The target is a MurR/RpiR family transcriptional regulator from Rhizobium, possibly a single domain of it.

Target sequence: MDMIDIERSARPTTIKDLKGLVVSRTVVLPDQLKKVAQFAFERPEEMAFGTIKSISVSCGVAPQTVLRLAHAFGFNGFRDFKALFRAHLRNM

Starting nanobody (VHH), numbered sequentially along the chain: QVQLQESGGGLVQAGGSLRLSCAASGSISSIKNMGWYRQAPGKQRELVAVILGSFTYYADSVKGRFTISRDNAKNTVYLQMDSLRPEDTAVYYCNAKHRDDDDLEYWGQGTQVTVSS

Co-folded model of the target and the binder:
């Protein structure tokens, strides 16, 4: 197993992991991405069941900014990022 | 594609009960999950309840009073609303999310629920 495979297996799986990445400054979010991240942490149900369009409207950002947040946390797309929030709700 | 038809709304006194129904037709196999939203006058639409497989979710304001359920044979989702309060007054909308497209969803036309004190 090479170093690239190890890094990919360390993808965040919980909201706690996401918050940890921000607090530790492992991921540094510009202001527009910070708006989406705060919304996601405050309204996980809206992330789990919303659309890129509805989330972008709620946050006051462009739809592309929602996708950029997923990429900033190491996800390939919104579908996989969204699944983290669905898993969170399932474990509540 | 997918059509959603709500029914069961009406006028009820506080403390009463109503059961909303949402019958789905068309491309049913393309539906991932279904749920209920509501919108009171002058307020933003808010999520009330979702059913996804065996998993259910409820907004804090309705938890313990509302129950979402599904009859797969009838392709129908229900919202049993008990211990109704005047603040539950709203238009209730059925919603369905597409299985394979994160931005594709379907809405019903809405059904009015009015709870008098």
């Amino acid at each position: 197993m090479d170093m690239i495979d190890i890094e990919r297996s360390a993808r965040p799986t919980t909201i706690k992991d996401l918050k940890g990445l921000v607090v530790s400054r492992t991921v540094v979010l510009p202001d527009q991405l910070k708006k989406v991240a705060q919304f996601a942490f405050e309204r996980p149900e809206e992330m789990a069941f919303g659309t890129i369009k509805s989330i972008s409207v709620s946050c006051g950002v462009a739809p592309q900014t929602v996708l950029r947040l997923a990429h900033a946390f190491g996800f390939n797309g919104f579908r996989d990022f969204k699944a983290l929030f669905r898993a969170h709700l399932r474990n509540m | 594609q997918v059509q959603l038809q709500e029914s069961g709304g009406g006028l009820v006194q506080a403390g009463g009960s109503l059961r909303l129904s949402c019958a789905a037709s068309g491309s049913i196999s393309s539906i991932k999950n279904m749920g209920w939203y509501r919108q009171a006058p002058g307020k933003q639409r808010e999520l009330v309840a979702v059913i996804l497989g065996s998993f259910t979710y409820y907004a804090d304001s309705v938890k313990g009073r509302f129950t979402i359920s599904r009859d797969n044979a009838k392709n129908t989702v229900y919202l049993q609303m008990d211990s109704l309060r005047p603040e539950d007054t709203a238009v209730y909308y059925c919603n369905a999310k597409h299985r394979d497209d994160d931005d594709l969803e379907y809405w019903g036309q809405g059904t009015q629920v009015t709870v008098s004190s």

All structures and effects on binding described here come from computation, not from measurement.

## Candidate 1: V50→L

With V50→L in the binder's CDR2, predicted affinity decreases sharply. V50 rests against the target's F49, but the leucine variant cannot be placed reliably on the target. The longer side chain may not fit there. The starting design remains the parent sequence.

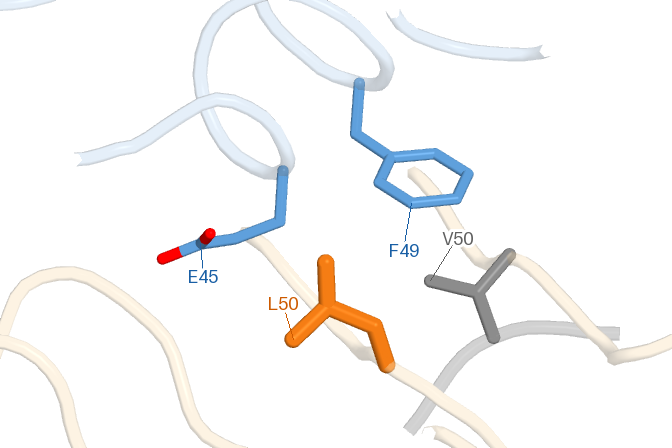
V50→L near target E45 and F49, with the old side chain gray, the new one orange and target residues blue. Only one of the repeated predictions is pictured each time, with dashes for its possible hydrogen bonds; only those that persist from model to model count as bonds in the text.

## Candidate 2: N33→D

The CDR1 mutation N33→D strengthens the modelled interaction. N33 only grazes the target's F49, whereas D33 forms a salt bridge with target R86. Adding a negative charge at almost the same size probably accounts for the gain, and this becomes the parent sequence.

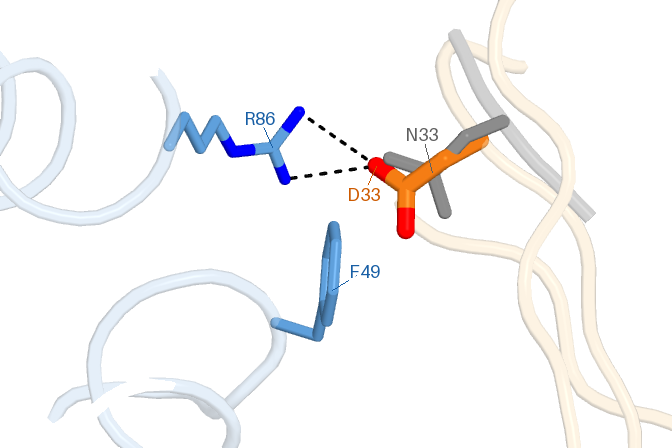
N33→D with target F49 and R86.

## Candidate 3: F55→L

The candidate with F55→L in CDR2 is predicted to bind more weakly. F55 lies against target L89 and R90, while leucine keeps only R90. The broad ring seems to cover this helical surface better, and F55 stays.

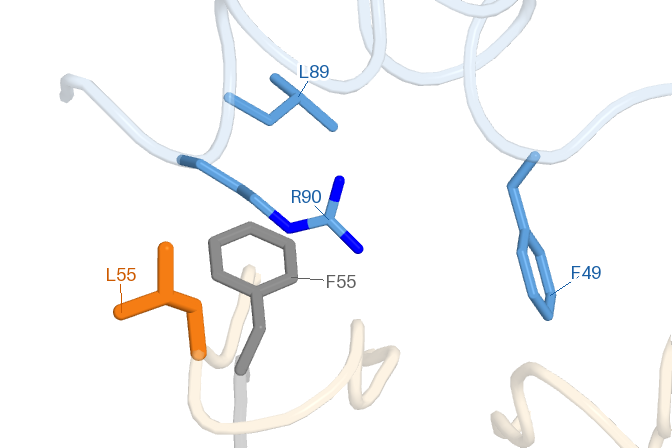
F55→L with target F49, L89 and R90.

## Candidate 4: D33→Y

D33→Y leaves predicted affinity about the same. The salt bridge to target R86 goes, but tyrosine hydrogen-bonds to that arginine and presses against both it and target F49. These contacts plausibly make up for the lost charge pair. The parent sequence keeps D33.

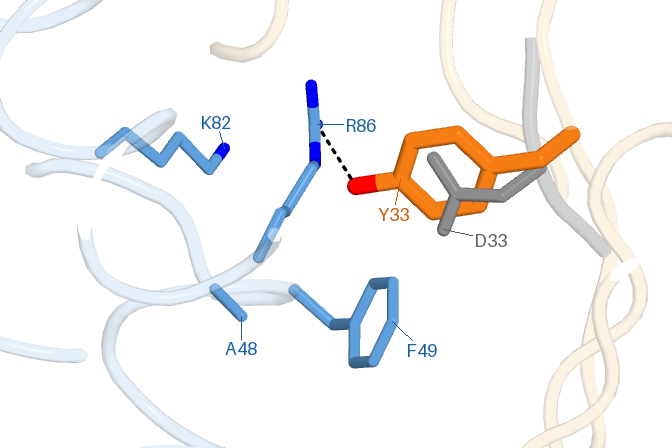
D33→Y among target A48, F49, K82 and R86.

## Candidate 5: E105→H

E105→H in CDR3 makes the nanobody much less likely to bind, by the model. E105 sits against T51 in a target loop, and with histidine no dependable binding arrangement emerges. That contact alone does not explain so large an effect. The mutation is dropped.

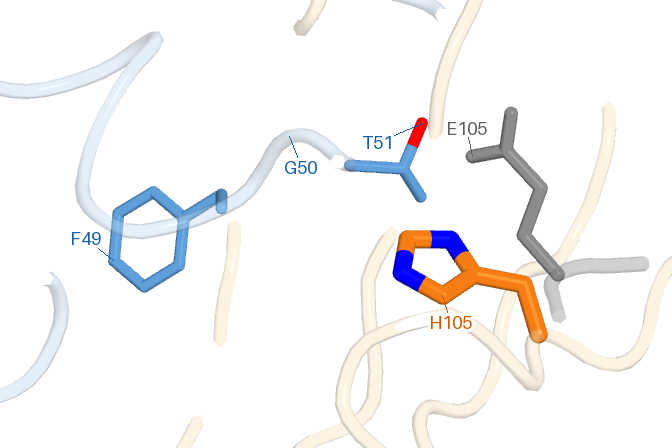
E105→H beside target F49, G50 and T51.

## Candidate 6: K32→W, L52→Y, R99→I, D100→W

Together, K32→W in CDR1, L52→Y in CDR2, and R99→I and D100→W in CDR3 leave the modelled interaction essentially unchanged. W32 removes a positive charge near target R86 but finds no stable partner. Y52 settles against target F49 and R90, where leucine only skimmed R86 and R90. Position 99 stays marginal, brushing target R86 instead of R79. W100 leans on target R79, giving up the aspartate's salt bridge and backbone hydrogen bond.

Elsewhere, binder K97 gains packing with target F49, and binder D102 meets target T51 and takes over D103's hydrogen bond to the target's I52 backbone. Binder L47 and F55 lose target F49 and L89, respectively. Gains and losses may cancel, and none of these mutations is carried forward.

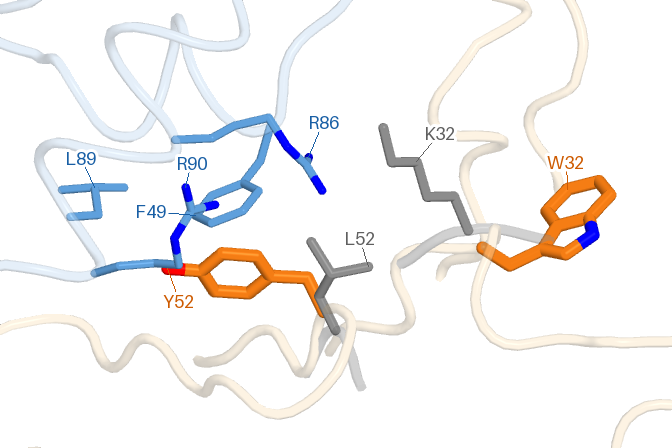
L52→Y and K32→W with target F49, R86, L89 and R90.

## Candidate 7: D102→Y

Predicted affinity decreases with D102→Y in CDR3. The aspartate contacts target F78; tyrosine reaches both F78 and R79, and binder L52 gains contact with target R86. The added contacts do not explain the decline, and the parent sequence is retained.

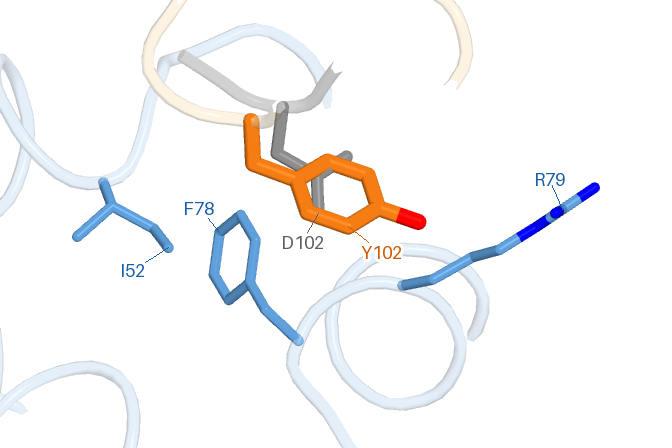
D102→Y near target I52, F78 and R79.

## Candidate 8: V50→N

V50→N is predicted to bind far more weakly. Valine's contact with target F49 gives way to a complex the model cannot settle. A polar amide is probably a poor partner for that aromatic ring, so V50 stays.

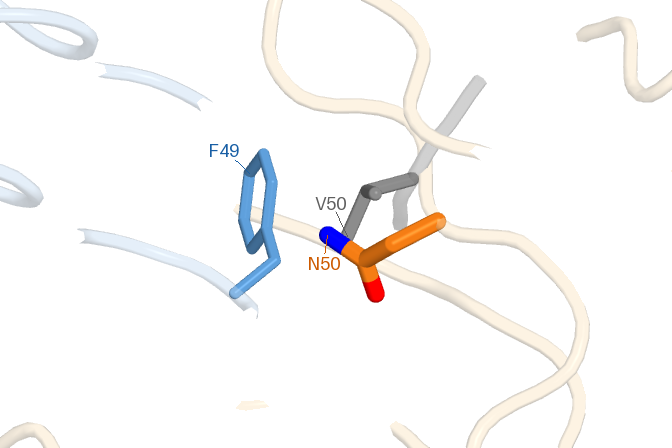
V50→N beside target F49.

## Candidate 9: D100→W

On its own, D100→W weakens the modelled interaction. D100 holds target R79 through a salt bridge and a backbone hydrogen bond, while the tryptophan variant has no trustworthy placement. The same mutation appears in candidate 6 without a net loss, so the accompanying changes there may compensate. It is not kept.

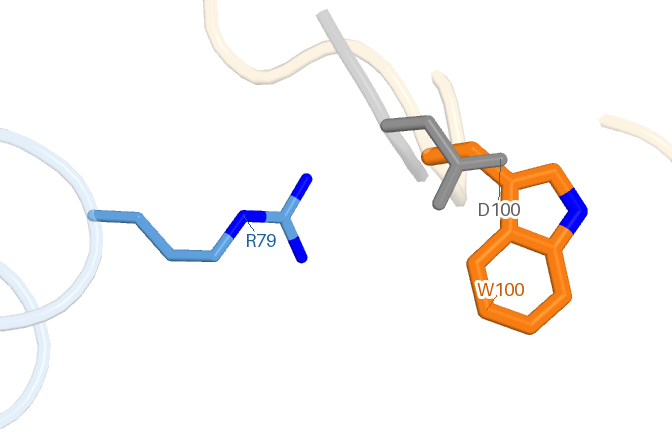
D100→W beside target R79.

## Candidate 10: L52→F

With L52→F in CDR2, predicted affinity increases substantially. Leucine makes only glancing contact with target R86 and R90, but phenylalanine nestles against F49, L89 and R90. The ring likely fills an underused hydrophobic patch, outweighing binder F55's loss of contact with target L89. This is the new parent sequence.

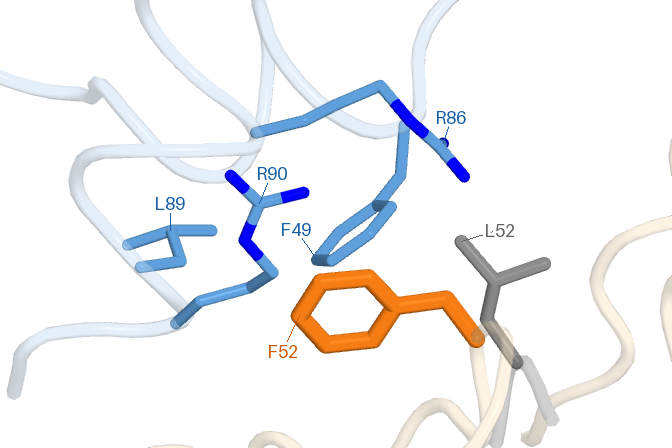
L52→F among target F49, R86, L89 and R90.

## Candidate 11: D103→R

The CDR3 mutation D103→R makes binding less likely, by the model. D103 lies against target I52 and hydrogen-bonds to its backbone, whereas arginine merely brushes target T51. A carboxylate can accept a hydrogen bond from a backbone NH and an arginine side chain cannot, which may explain the loss. D103 stays.

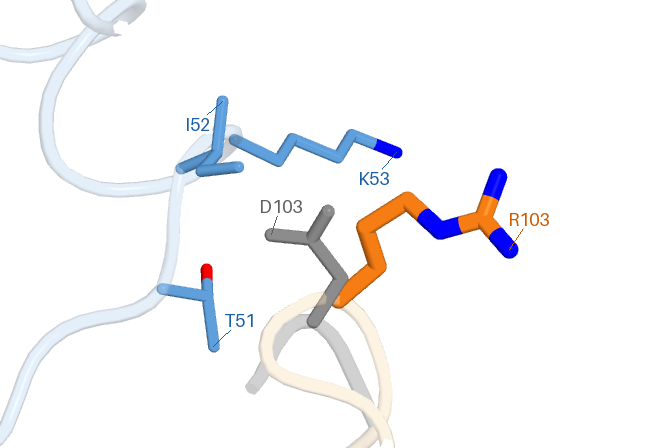
D103→R at target T51, I52 and K53.

## Candidate 12: D100→R

D100→R has no appreciable effect on predicted affinity. In this parent sequence, D100 has a backbone hydrogen bond to target R79 but no salt bridge, and arginine preserves that bond. This suggests the main chain matters more here than the charge. The mutation is not adopted.

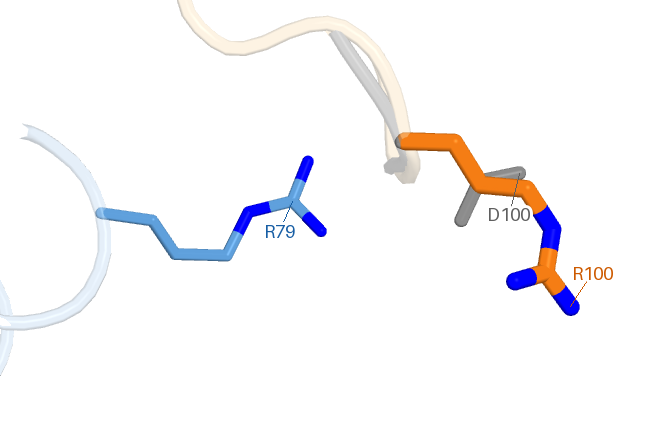
D100→R beside target R79.

## Candidate 13: K32→G, Y57→F, D102→L, D103→E

A candidate combining K32→G in CDR1, Y57→F in CDR2, and D102→L and D103→E in CDR3 is predicted to bind more tightly. G32 has no lasting target contact but removes the like charge near target R86. F57 covers target E45, F49 and L89, as tyrosine did. L102 still lies along target R79, though it gives up the aspartate's salt bridge there and its contact with target F78.

The longer E103 keeps the packing and backbone hydrogen bond at target I52, adding contact with T51 and a hydrogen bond to the K53 backbone. Better loop anchoring and less repulsion are both plausible causes, but neither is isolated. The whole set enters the parent sequence.

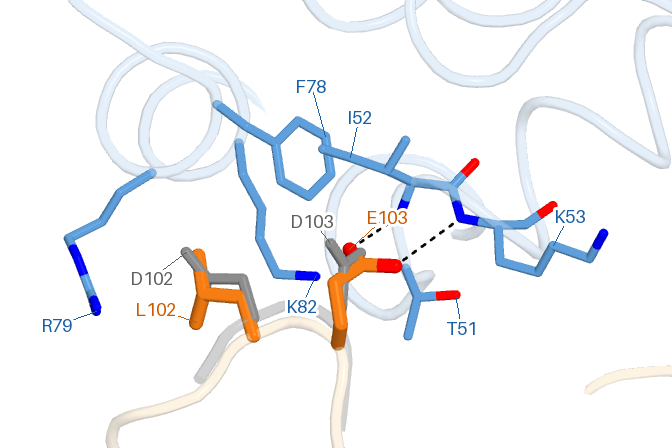
D103→E and D102→L with target T51, I52, K53, F78, R79 and K82.

## Candidate 14: F57→Y

After the reversion F57→Y, the modelled interaction is about as strong as before. Either ring contacts target E45, F49 and L89, and binder F52 now also meets target R86. The hydroxyl appears unimportant, so Y57→F probably contributes little to the previous gain. F57 stays.

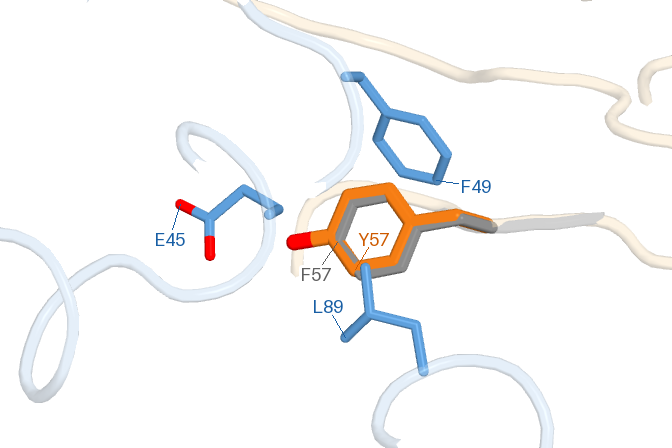
F57→Y with target E45, F49 and L89.

## Candidate 15: V50→S

V50→S greatly weakens the modelled interaction. Valine's contact with target F49 is replaced by no credible docking arrangement. Since leucine, asparagine and serine all fare badly, the position seems to need both valine's compact shape and its hydrophobicity. The parent sequence is unchanged.

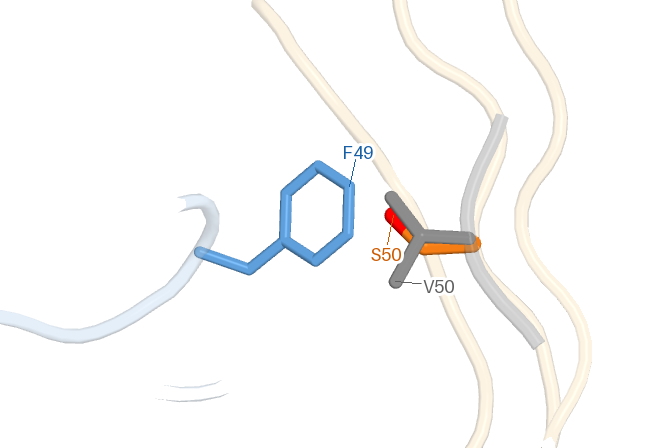
V50→S beside target F49, with the variant overlaid on the earlier design's pose.

## Candidate 16: D33→E

With D33→E, the nanobody is far less likely to bind, by the model. D33 forms the salt bridge with target R86, and glutamate yields no reliable complex despite its identical charge. Exact geometry may matter, but bulk alone is no explanation, since tyrosine is tolerated in an earlier parent sequence. D33 is retained.

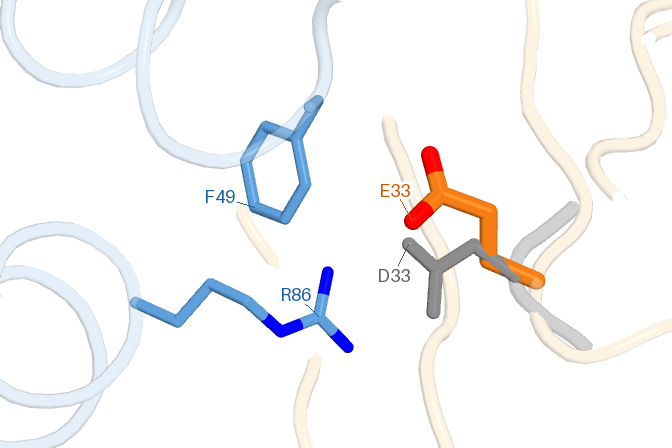
D33→E near target F49 and R86, with the variant overlaid on the earlier design's pose.

## Candidate 17: E103→R

E103→R brings a large decrease in predicted affinity. Glutamate fits against target T51 and I52 and hydrogen-bonds to the I52 and K53 backbone; with arginine, the nanobody's placement becomes uncertain. As in candidate 11, losing a hydrogen-bond acceptor is a likely cause. E103 stays.

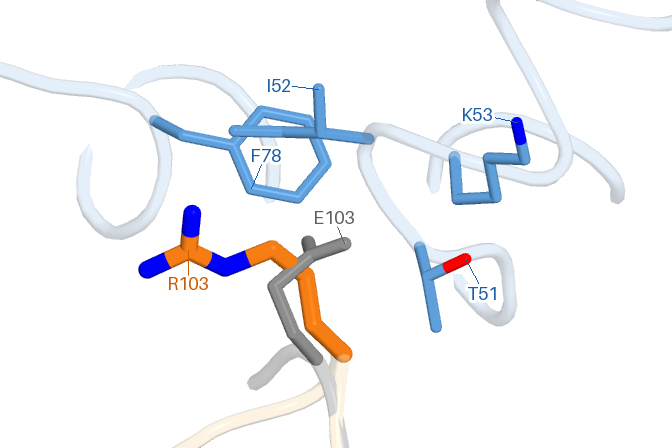
E103→R near target T51, I52, K53 and F78, with the variant overlaid on the earlier design's pose.

## Candidate 18: R99→T

R99→T in CDR3 is predicted to bind about as tightly as the parent sequence. Both residues only skim target R79, although binder L102 gains contact with target F78. Position 99 appears peripheral, and the mutation is not carried forward.

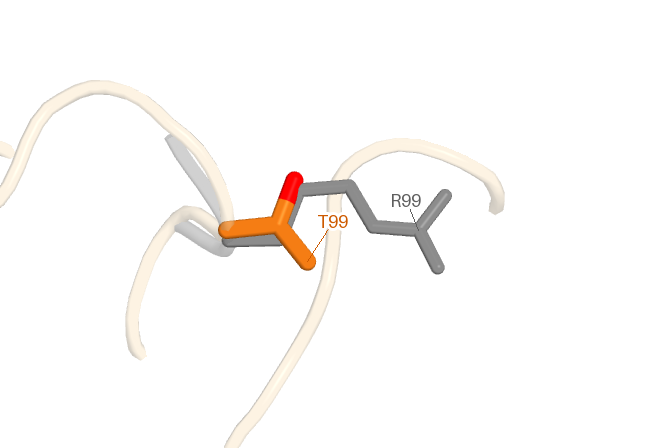
R99→T, with no target residue close enough to be drawn.

## Final design and what the predictions favor

The best design overall is candidate 13, carrying K32→G, N33→D, L52→F, Y57→F, D102→L and D103→E. It has a confidently modelled interface and is predicted to bind much more tightly than the starting nanobody.

Final sequence: QVQLQESGGGLVQAGGSLRLSCAASGSISSIGDMGWYRQAPGKQRELVAVIFGSFTFYADSVKGRFTISRDNAKNTVYLQMDSLRPEDTAVYYCNAKHRDDLELEYWGQGTQVTVSS

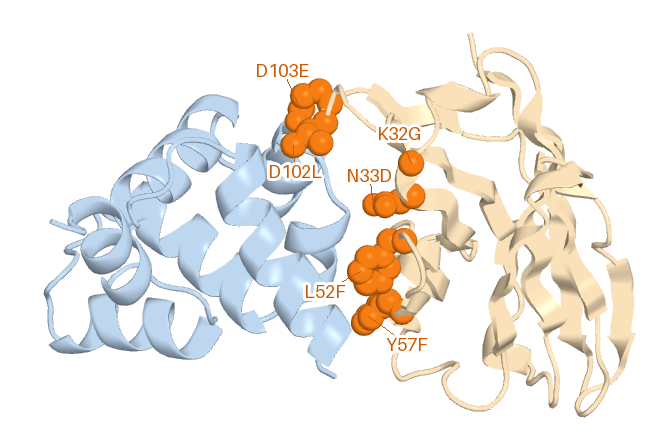
The whole final complex, with the target pale blue, the binder pale orange and side chains that differ from the start as orange spheres.

The predictions favor hydrophobic coverage of the target's F49 and the neighboring E45, L89 and R90. In the binder, this comes from framework L47, a compact valine at 50, phenylalanine at 52 and 55, and either phenylalanine or tyrosine at 57. Binder K97 adds a hydrogen bond to the target's F49 backbone.

Around that patch, the model favors aspartate at binder position 33 to pair with target R86, with tyrosine a comparable option, and an acidic residue at 103 to engage the target backbone at I52 and, with glutamate, K53. Binder D100 and L102 meet target R79, where a salt bridge appears dispensable, and position 99 tolerates change.

The binder substitutions to avoid, by these predictions, are larger or polar residues at 50, glutamate at 33, leucine at 55, tryptophan alone at 100, tyrosine at 102, arginine at 103 and histidine at 105.